Client: A phenylalanine on a loop marks the site on my target, a GIY-YIG domain-containing protein from a marine sediment metagenome.

The target sequence is: MREKTFKNSPKGRSELPSRAGEYILLGKFGNEVYKGRTDNFRRKIKEHHYDKSKIFSYIKIKYGKEYNNDN

My starting antibody Fv is: VH: EVQLVESGAEVKKPGASVKVSCKASGYISTDSVTTWVRQAPGQGLEWMGWIDPEDGETNYAQRLQGRVTMTTDTSTSTAYMELRSLRSDDTAVYYCARIDMELLFLTGEWYEPWGQGTLVTVSS VL: DIQMTQSPSSLSASVGDRVTITCRASQSIGKDLNWYQQKPGKAPKLLISAASNLQSGVPSRFSGSGSGTDFTLTISSLQPDDFATYYCQQIYNDGATFGQGTKLEIK

How do they meet?

Consultant: Every structure and binding outcome I describe is a computed prediction, not a measurement. Numbering is sequential along each chain. That phenylalanine, target F29, lies against heavy-chain V33, W50, M101 and W110 and light-chain I91. Acidic CDR-H2 residues pair with target K7 and K28, heavy-chain F105 covers target T5, L26, G30 and Y58, and the light chain meets target N31.

Client: Judge heavy-chain T35R with light-chain D32E: does binding drop?

Consultant: Yes, predicted binding drops. In the parent sequence, T35 grazes target F29 and D32 rests on target N31. The mutant cannot be placed reliably, though a long, charged arginine may fit poorly beside that ring.

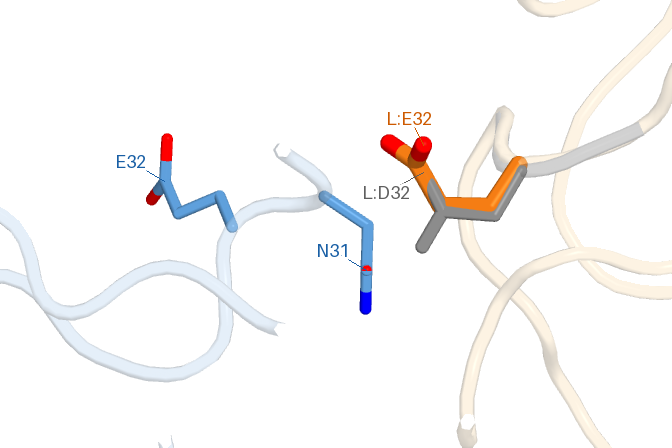
Light-chain D32E overlaid on the parent pose near target N31 and E32, with the old side chain gray, the new one orange and target residues blue. The close-ups each come from a single predicted structure, whose polar contacts are dashed; a bond that most other predictions lack is treated as absent in the text.

Client: Where does heavy-chain D52S/F105W stand relative to the parent sequence?

Consultant: Behind it in predicted binding. Serine lacks the charge that pairs D52 with target K7 and K28, and tryptophan needs more room than F105. Without a dependable structure, either could be responsible.

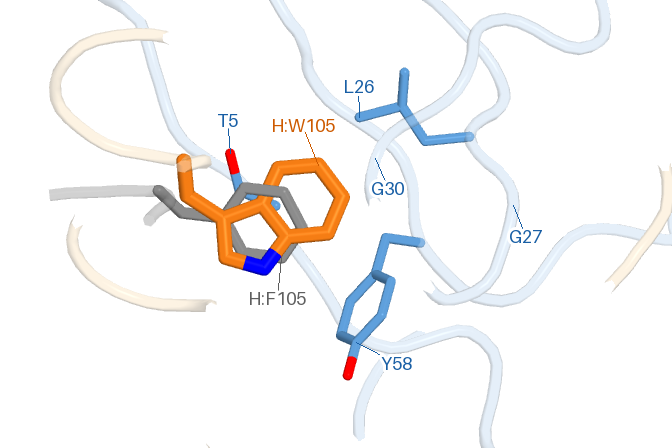
Heavy-chain F105W near target T5, L26, G30 and Y58.

Client: Should heavy-chain E54D/L104F/F105M with light-chain A96E be avoided?

Consultant: Yes, modelled binding falls. The replacements shorten the acid paired with target K7, remove the ring on target Y58, and add bulk and charge near target F29. The new contacts are uncertain, so I cannot single one out.

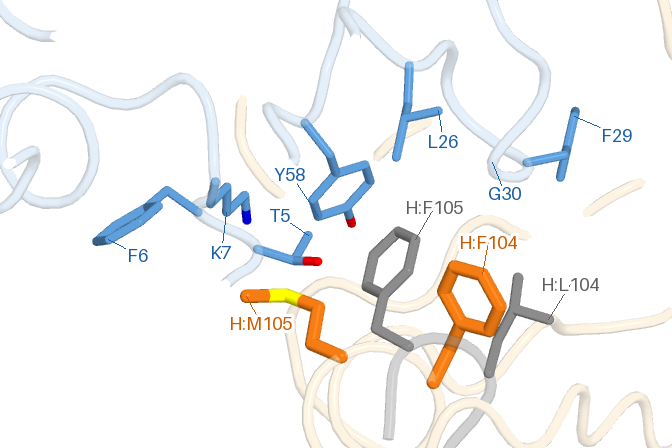
Heavy-chain L104F/F105M near target L26, F29, G30 and Y58.

Client: Would you expect heavy-chain V33I/W110R to help engage the target?

Consultant: Yes, it should help greatly, and it becomes the parent sequence. In CDR-H1, isoleucine keeps valine's contacts with target K28 and F29 while adding a carbon. In CDR-H3, arginine trades tryptophan's packing for a hydrogen bond to the backbone of target F29. Light-chain D32 and I91 gain contacts with target N31, while light-chain Y92 loses one. Either replacement could drive the gain.

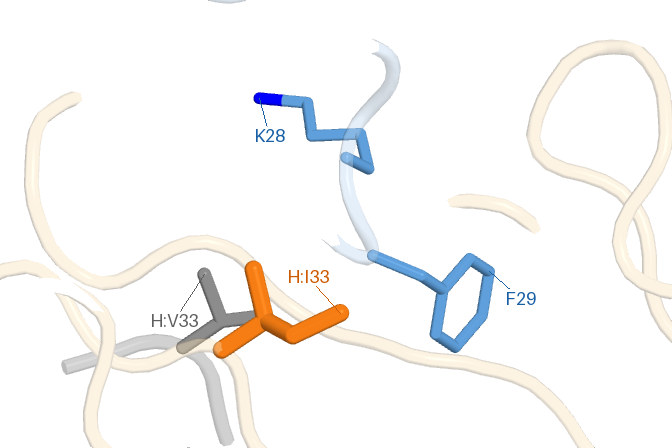
Heavy-chain V33I beside target K28 and F29.

Client: Judge heavy-chain L104F/F105R: does binding drop?

Consultant: Yes, it is predicted to drop sharply. L104 only brushes target F29 and G30, whereas F105 lies on target T5, L26 and Y58. That largely nonpolar patch probably suits arginine poorly, though no trustworthy pose confirms this.

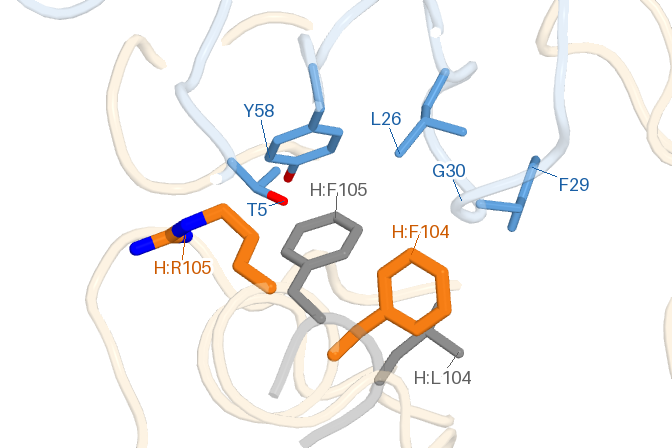
Heavy-chain L104F/F105R near target T5, L26, F29 and Y58.

Client: Where does heavy-chain I33V/M101F/F105L with light-chain I91V stand?

Consultant: Far behind the parent sequence in the predictions. I33, M101 and I91 all touch target F29, and M101 and F105 share target Y58. Reshaping them together may spoil the fit around both rings, but the mutant's arrangement is unresolved.

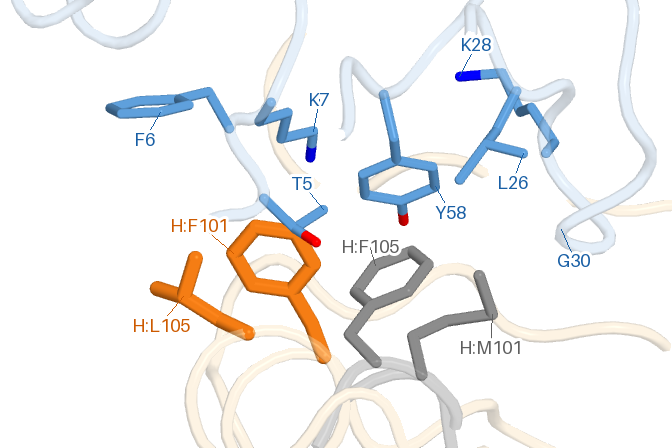
Heavy-chain M101F/F105L near target T5, L26, K28 and Y58.

Client: Should heavy-chain L104Y with light-chain A96Y be avoided?

Consultant: Yes, computed binding falls steeply. Y96 in CDR-L3 reaches target F29 more fully than alanine does, but Y104 finds no lasting partner, and neighboring light-chain contacts with target K28, N31 and I55 disappear. The extra bulk may displace that loop.

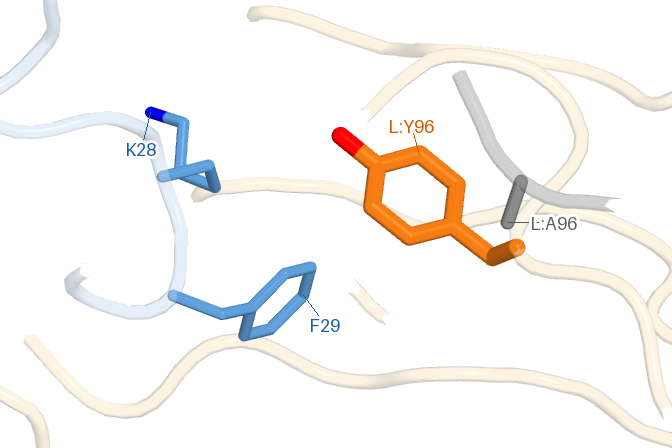
Light-chain A96Y beside target K28 and F29.

Client: Would you expect heavy-chain D31N/M101L to help?

Consultant: No, it should hinder engagement. Asparagine loses aspartate's faint contacts with target K7 and Y58. Leucine keeps methionine's partners, target F29 and Y58, but heavy-chain I33 slips off F29. Which replacement matters is unclear.

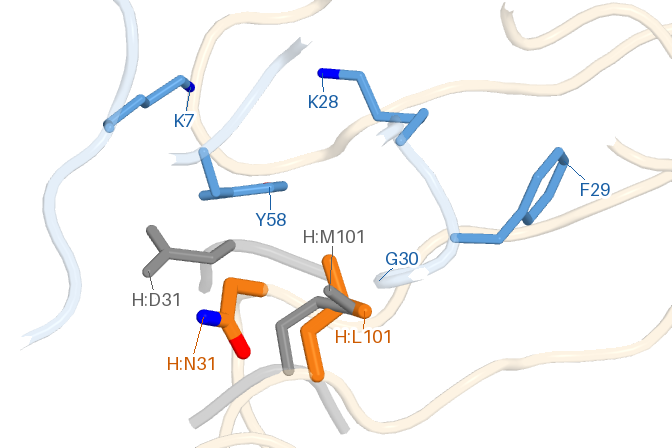
Heavy-chain D31N/M101L near target K7, F29 and Y58.

Client: Judge heavy-chain T35F/D52G/E57D with light-chain N93G: does binding drop?

Consultant: Yes, the predicted drop is large. D57 keeps its salt bridge to target K28, but G52 offers only a backbone hydrogen bond there. F35 makes no stable contact, G93 gives up target I55, and heavy-chain R110 releases the backbone of target F29. These losses probably add up.

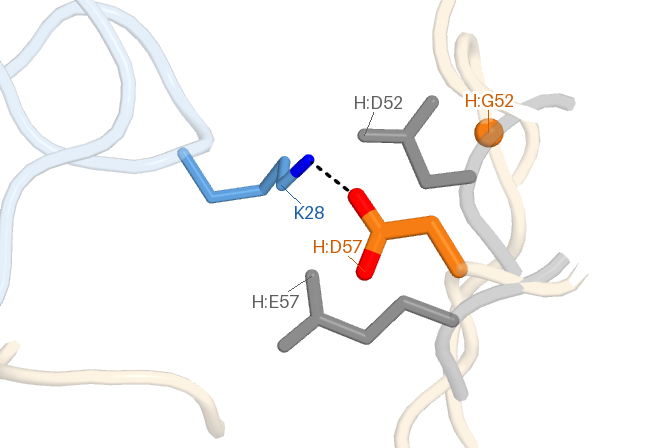
Heavy-chain D52G/E57D beside target K28.

Client: Where does heavy-chain E54D/I99L stand relative to the parent sequence?

Consultant: Ahead in predicted binding, so both replacements carry forward. The shorter acid in CDR-H2 still pairs with target K7, and leucine in CDR-H3 meets target F29 as isoleucine does. The contacts are unchanged and do not explain the gain.

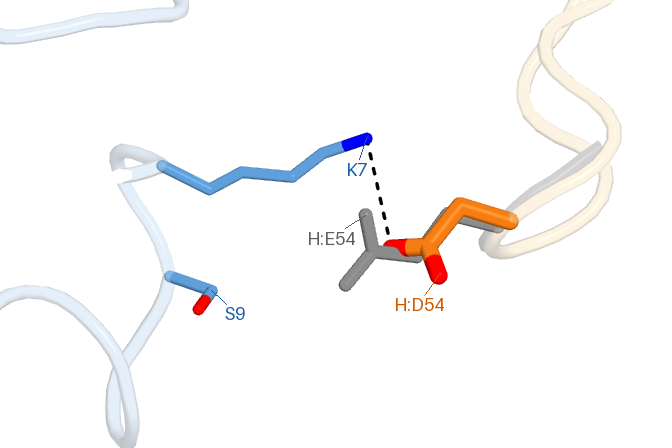
Heavy-chain E54D beside target K7 and S9.

Client: Should heavy-chain D31L/T34V/M101L with light-chain D32S be avoided?

Consultant: No, it boosts predicted binding and becomes the parent sequence. L31 settles against target Y58, which aspartate only skims, and L101 spans target F29 and Y58, where methionine now reaches only Y58. S32 preserves the hydrogen bond to target N31, V34 has no regular target partner, and heavy-chain D55 gains a salt bridge to target K7. Better nonpolar cover of the rings may outweigh lost light-chain contacts with target K28 and I55. M101L also appears in a losing mutant, so it earns no separate credit.

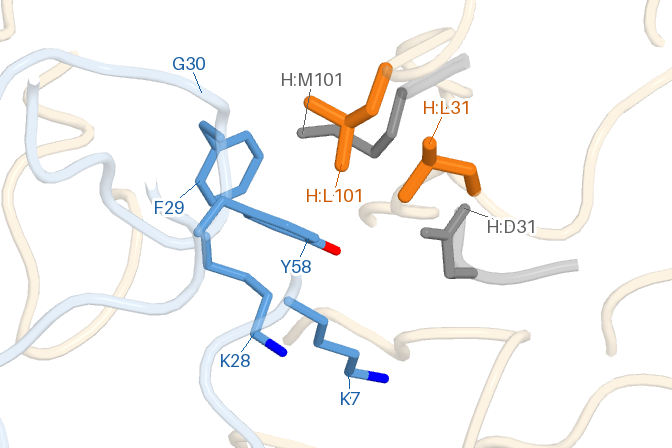
Heavy-chain D31L/M101L near target K7, F29 and Y58.

Client: Would you expect heavy-chain I33W/E57Q to help?

Consultant: No, I expect it to hinder engagement severely. Tryptophan keeps target F29 but loses target K28, and neutral glutamine cannot form the salt bridge to that lysine. Heavy-chain D52 and D54 also let go of target K7, perhaps because the larger ring shifts the fit.

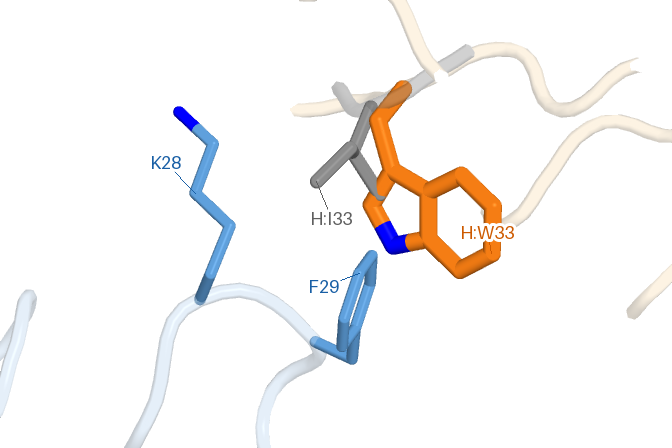
Heavy-chain I33W beside target K28 and F29.

Client: Judge heavy-chain L31I/T35I/D54T with light-chain I91A: does binding drop?

Consultant: Yes, modelled binding drops a long way. I31 retains target Y58 and I35 gains packing against target F29, but T54 reduces a salt bridge with target K7 to a hydrogen bond. A91 keeps its backbone bond to target N31 while losing the packing there. The lost charge and surface are plausible causes.

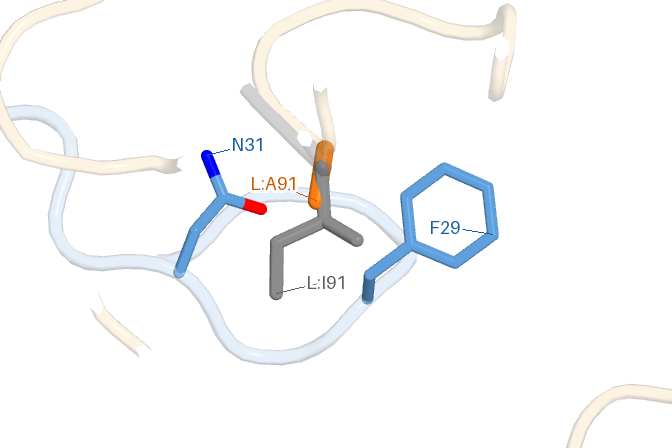
Light-chain I91A beside target F29 and N31.

Client: Where does heavy-chain I33R/D54R/L99P/L101Q stand?

Consultant: Far behind the parent sequence, by prediction. Three nonpolar neighbors of target F29 become charged, polar or backbone-constraining, and the acid facing target K7 turns positive. No reliable pose emerges, so poor packing and charge repulsion remain inferences.

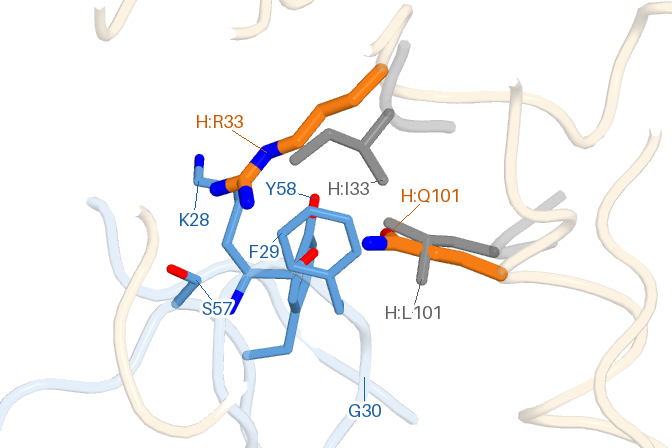
Heavy-chain I33R/L101Q overlaid on the parent pose near target K28, F29 and Y58.

Client: Should heavy-chain F105V with light-chain A96M be avoided?

Consultant: Yes, expected binding is much weaker. Valine gives up the ring's contacts with target T5, L26, G30 and Y58, making only a backbone hydrogen bond to target K60. It seems too small for the patch. M96 still touches target F29, but may share the blame.

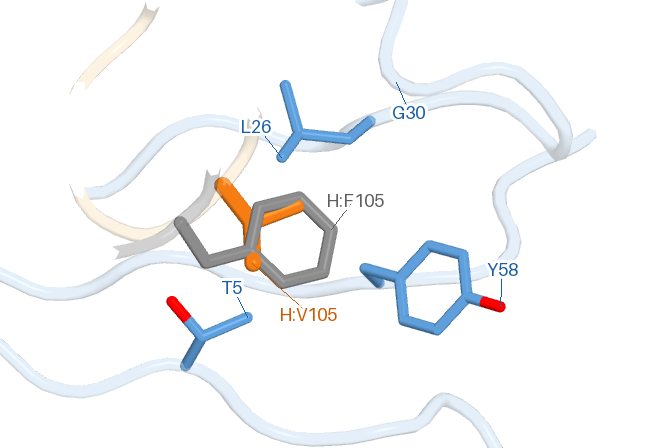
Heavy-chain F105V near target T5, L26, G30 and Y58.

Client: Would you expect heavy-chain L99I with light-chain S32G to help?

Consultant: No, it should hinder engagement greatly. Isoleucine still meets target F29, while glycine in CDR-L1 loses both the hydrogen bond and the packing with target N31. That is the more visible loss, although L99I also reverses part of an earlier favorable pair.

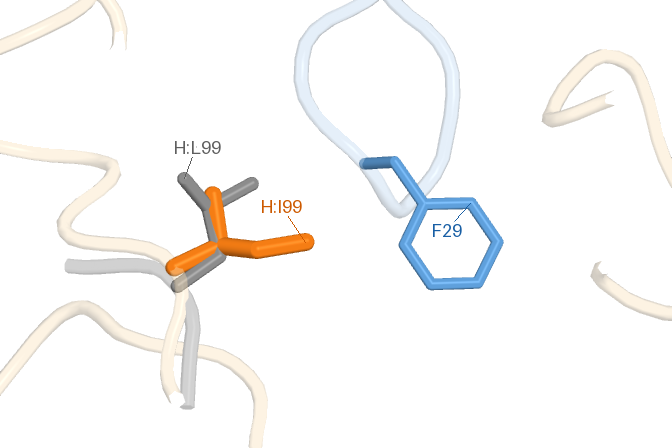
Heavy-chain L99I beside target F29.

Client: Judge heavy-chain I33L/D52G/D55T/F105L: does binding drop?

Consultant: Yes, computed binding drops. L33 keeps isoleucine's partners, but removing the two acids removes their salt bridges to the target lysines. L105 holds target T5 and Y58 and adds a backbone bond to target K60, yet leaves target L26 and G30. Either set of losses could matter.

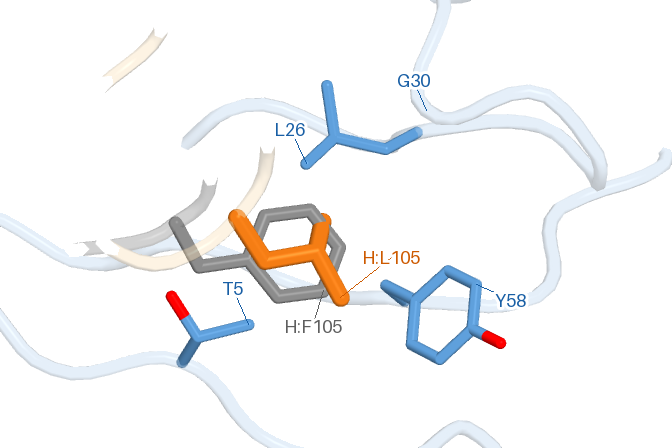
Heavy-chain F105L near target T5, L26, G30 and Y58.

Client: Where does heavy-chain T35F/L104Y/F105M with light-chain A96M stand?

Consultant: Far behind the parent sequence in predicted binding. Of phenylalanine's partners, M105 keeps only target Y58. The larger Y104 and M96 merely retain target G30 and F29, F35 makes no lasting contact, and heavy-chain D52 loses target K7. Bulk elsewhere apparently cannot compensate.

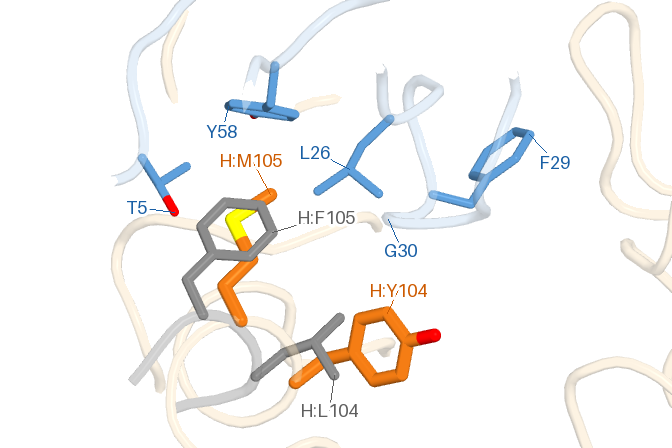
Heavy-chain L104Y/F105M near target L26, F29, G30 and Y58.

Client: Which design comes out best?

Consultant: The one with heavy-chain D31L/V33I/T34V/E54D/I99L/M101L/W110R and light-chain D32S. It is predicted to bind far better than the start, with a confidently modelled interface.

Its sequence is: VH: EVQLVESGAEVKKPGASVKVSCKASGYISTLSIVTWVRQAPGQGLEWMGWIDPDDGETNYAQRLQGRVTMTTDTSTSTAYMELRSLRSDDTAVYYCARLDLELLFLTGERYEPWGQGTLVTVSS VL: DIQMTQSPSSLSASVGDRVTITCRASQSIGKSLNWYQQKPGKAPKLLISAASNLQSGVPSRFSGSGSGTDFTLTISSLQPDDFATYYCQQIYNDGATFGQGTKLEIK

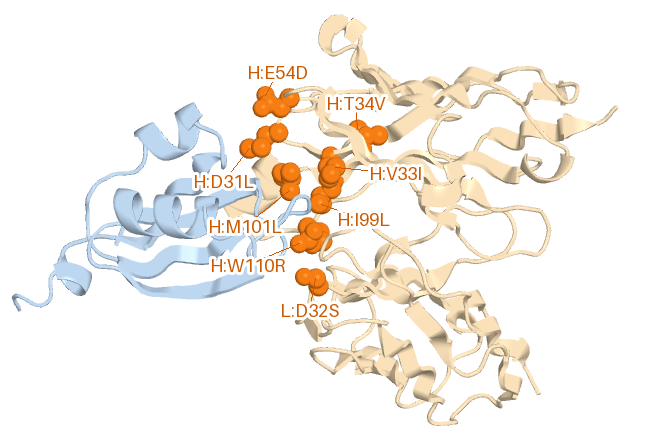
The final complex, with the target pale blue, the binder pale orange and side chains that differ from the start as orange spheres.

Client: What does this target want from a binder?

Consultant: The predictions favor a close nonpolar enclosure for target F29: heavy-chain I33, W50, L99 and L101 with light-chain I91 and A96, while heavy-chain R110 bonds to its backbone. They favor heavy-chain L31 against target Y58, and heavy-chain F105 across target T5, L26, G30 and Y58. Target K7 and K28 call for acids at heavy-chain 52, 54, 55 and 57, and target N31 for a small hydrogen-bonding side chain at light-chain 32.

They disfavor removing those acids, putting glycine at light-chain 32, replacing heavy-chain F105, or enlarging heavy-chain 35, heavy-chain 104 or light-chain 96. Every mutant combines replacements, so each preference is an inference from the overall pattern.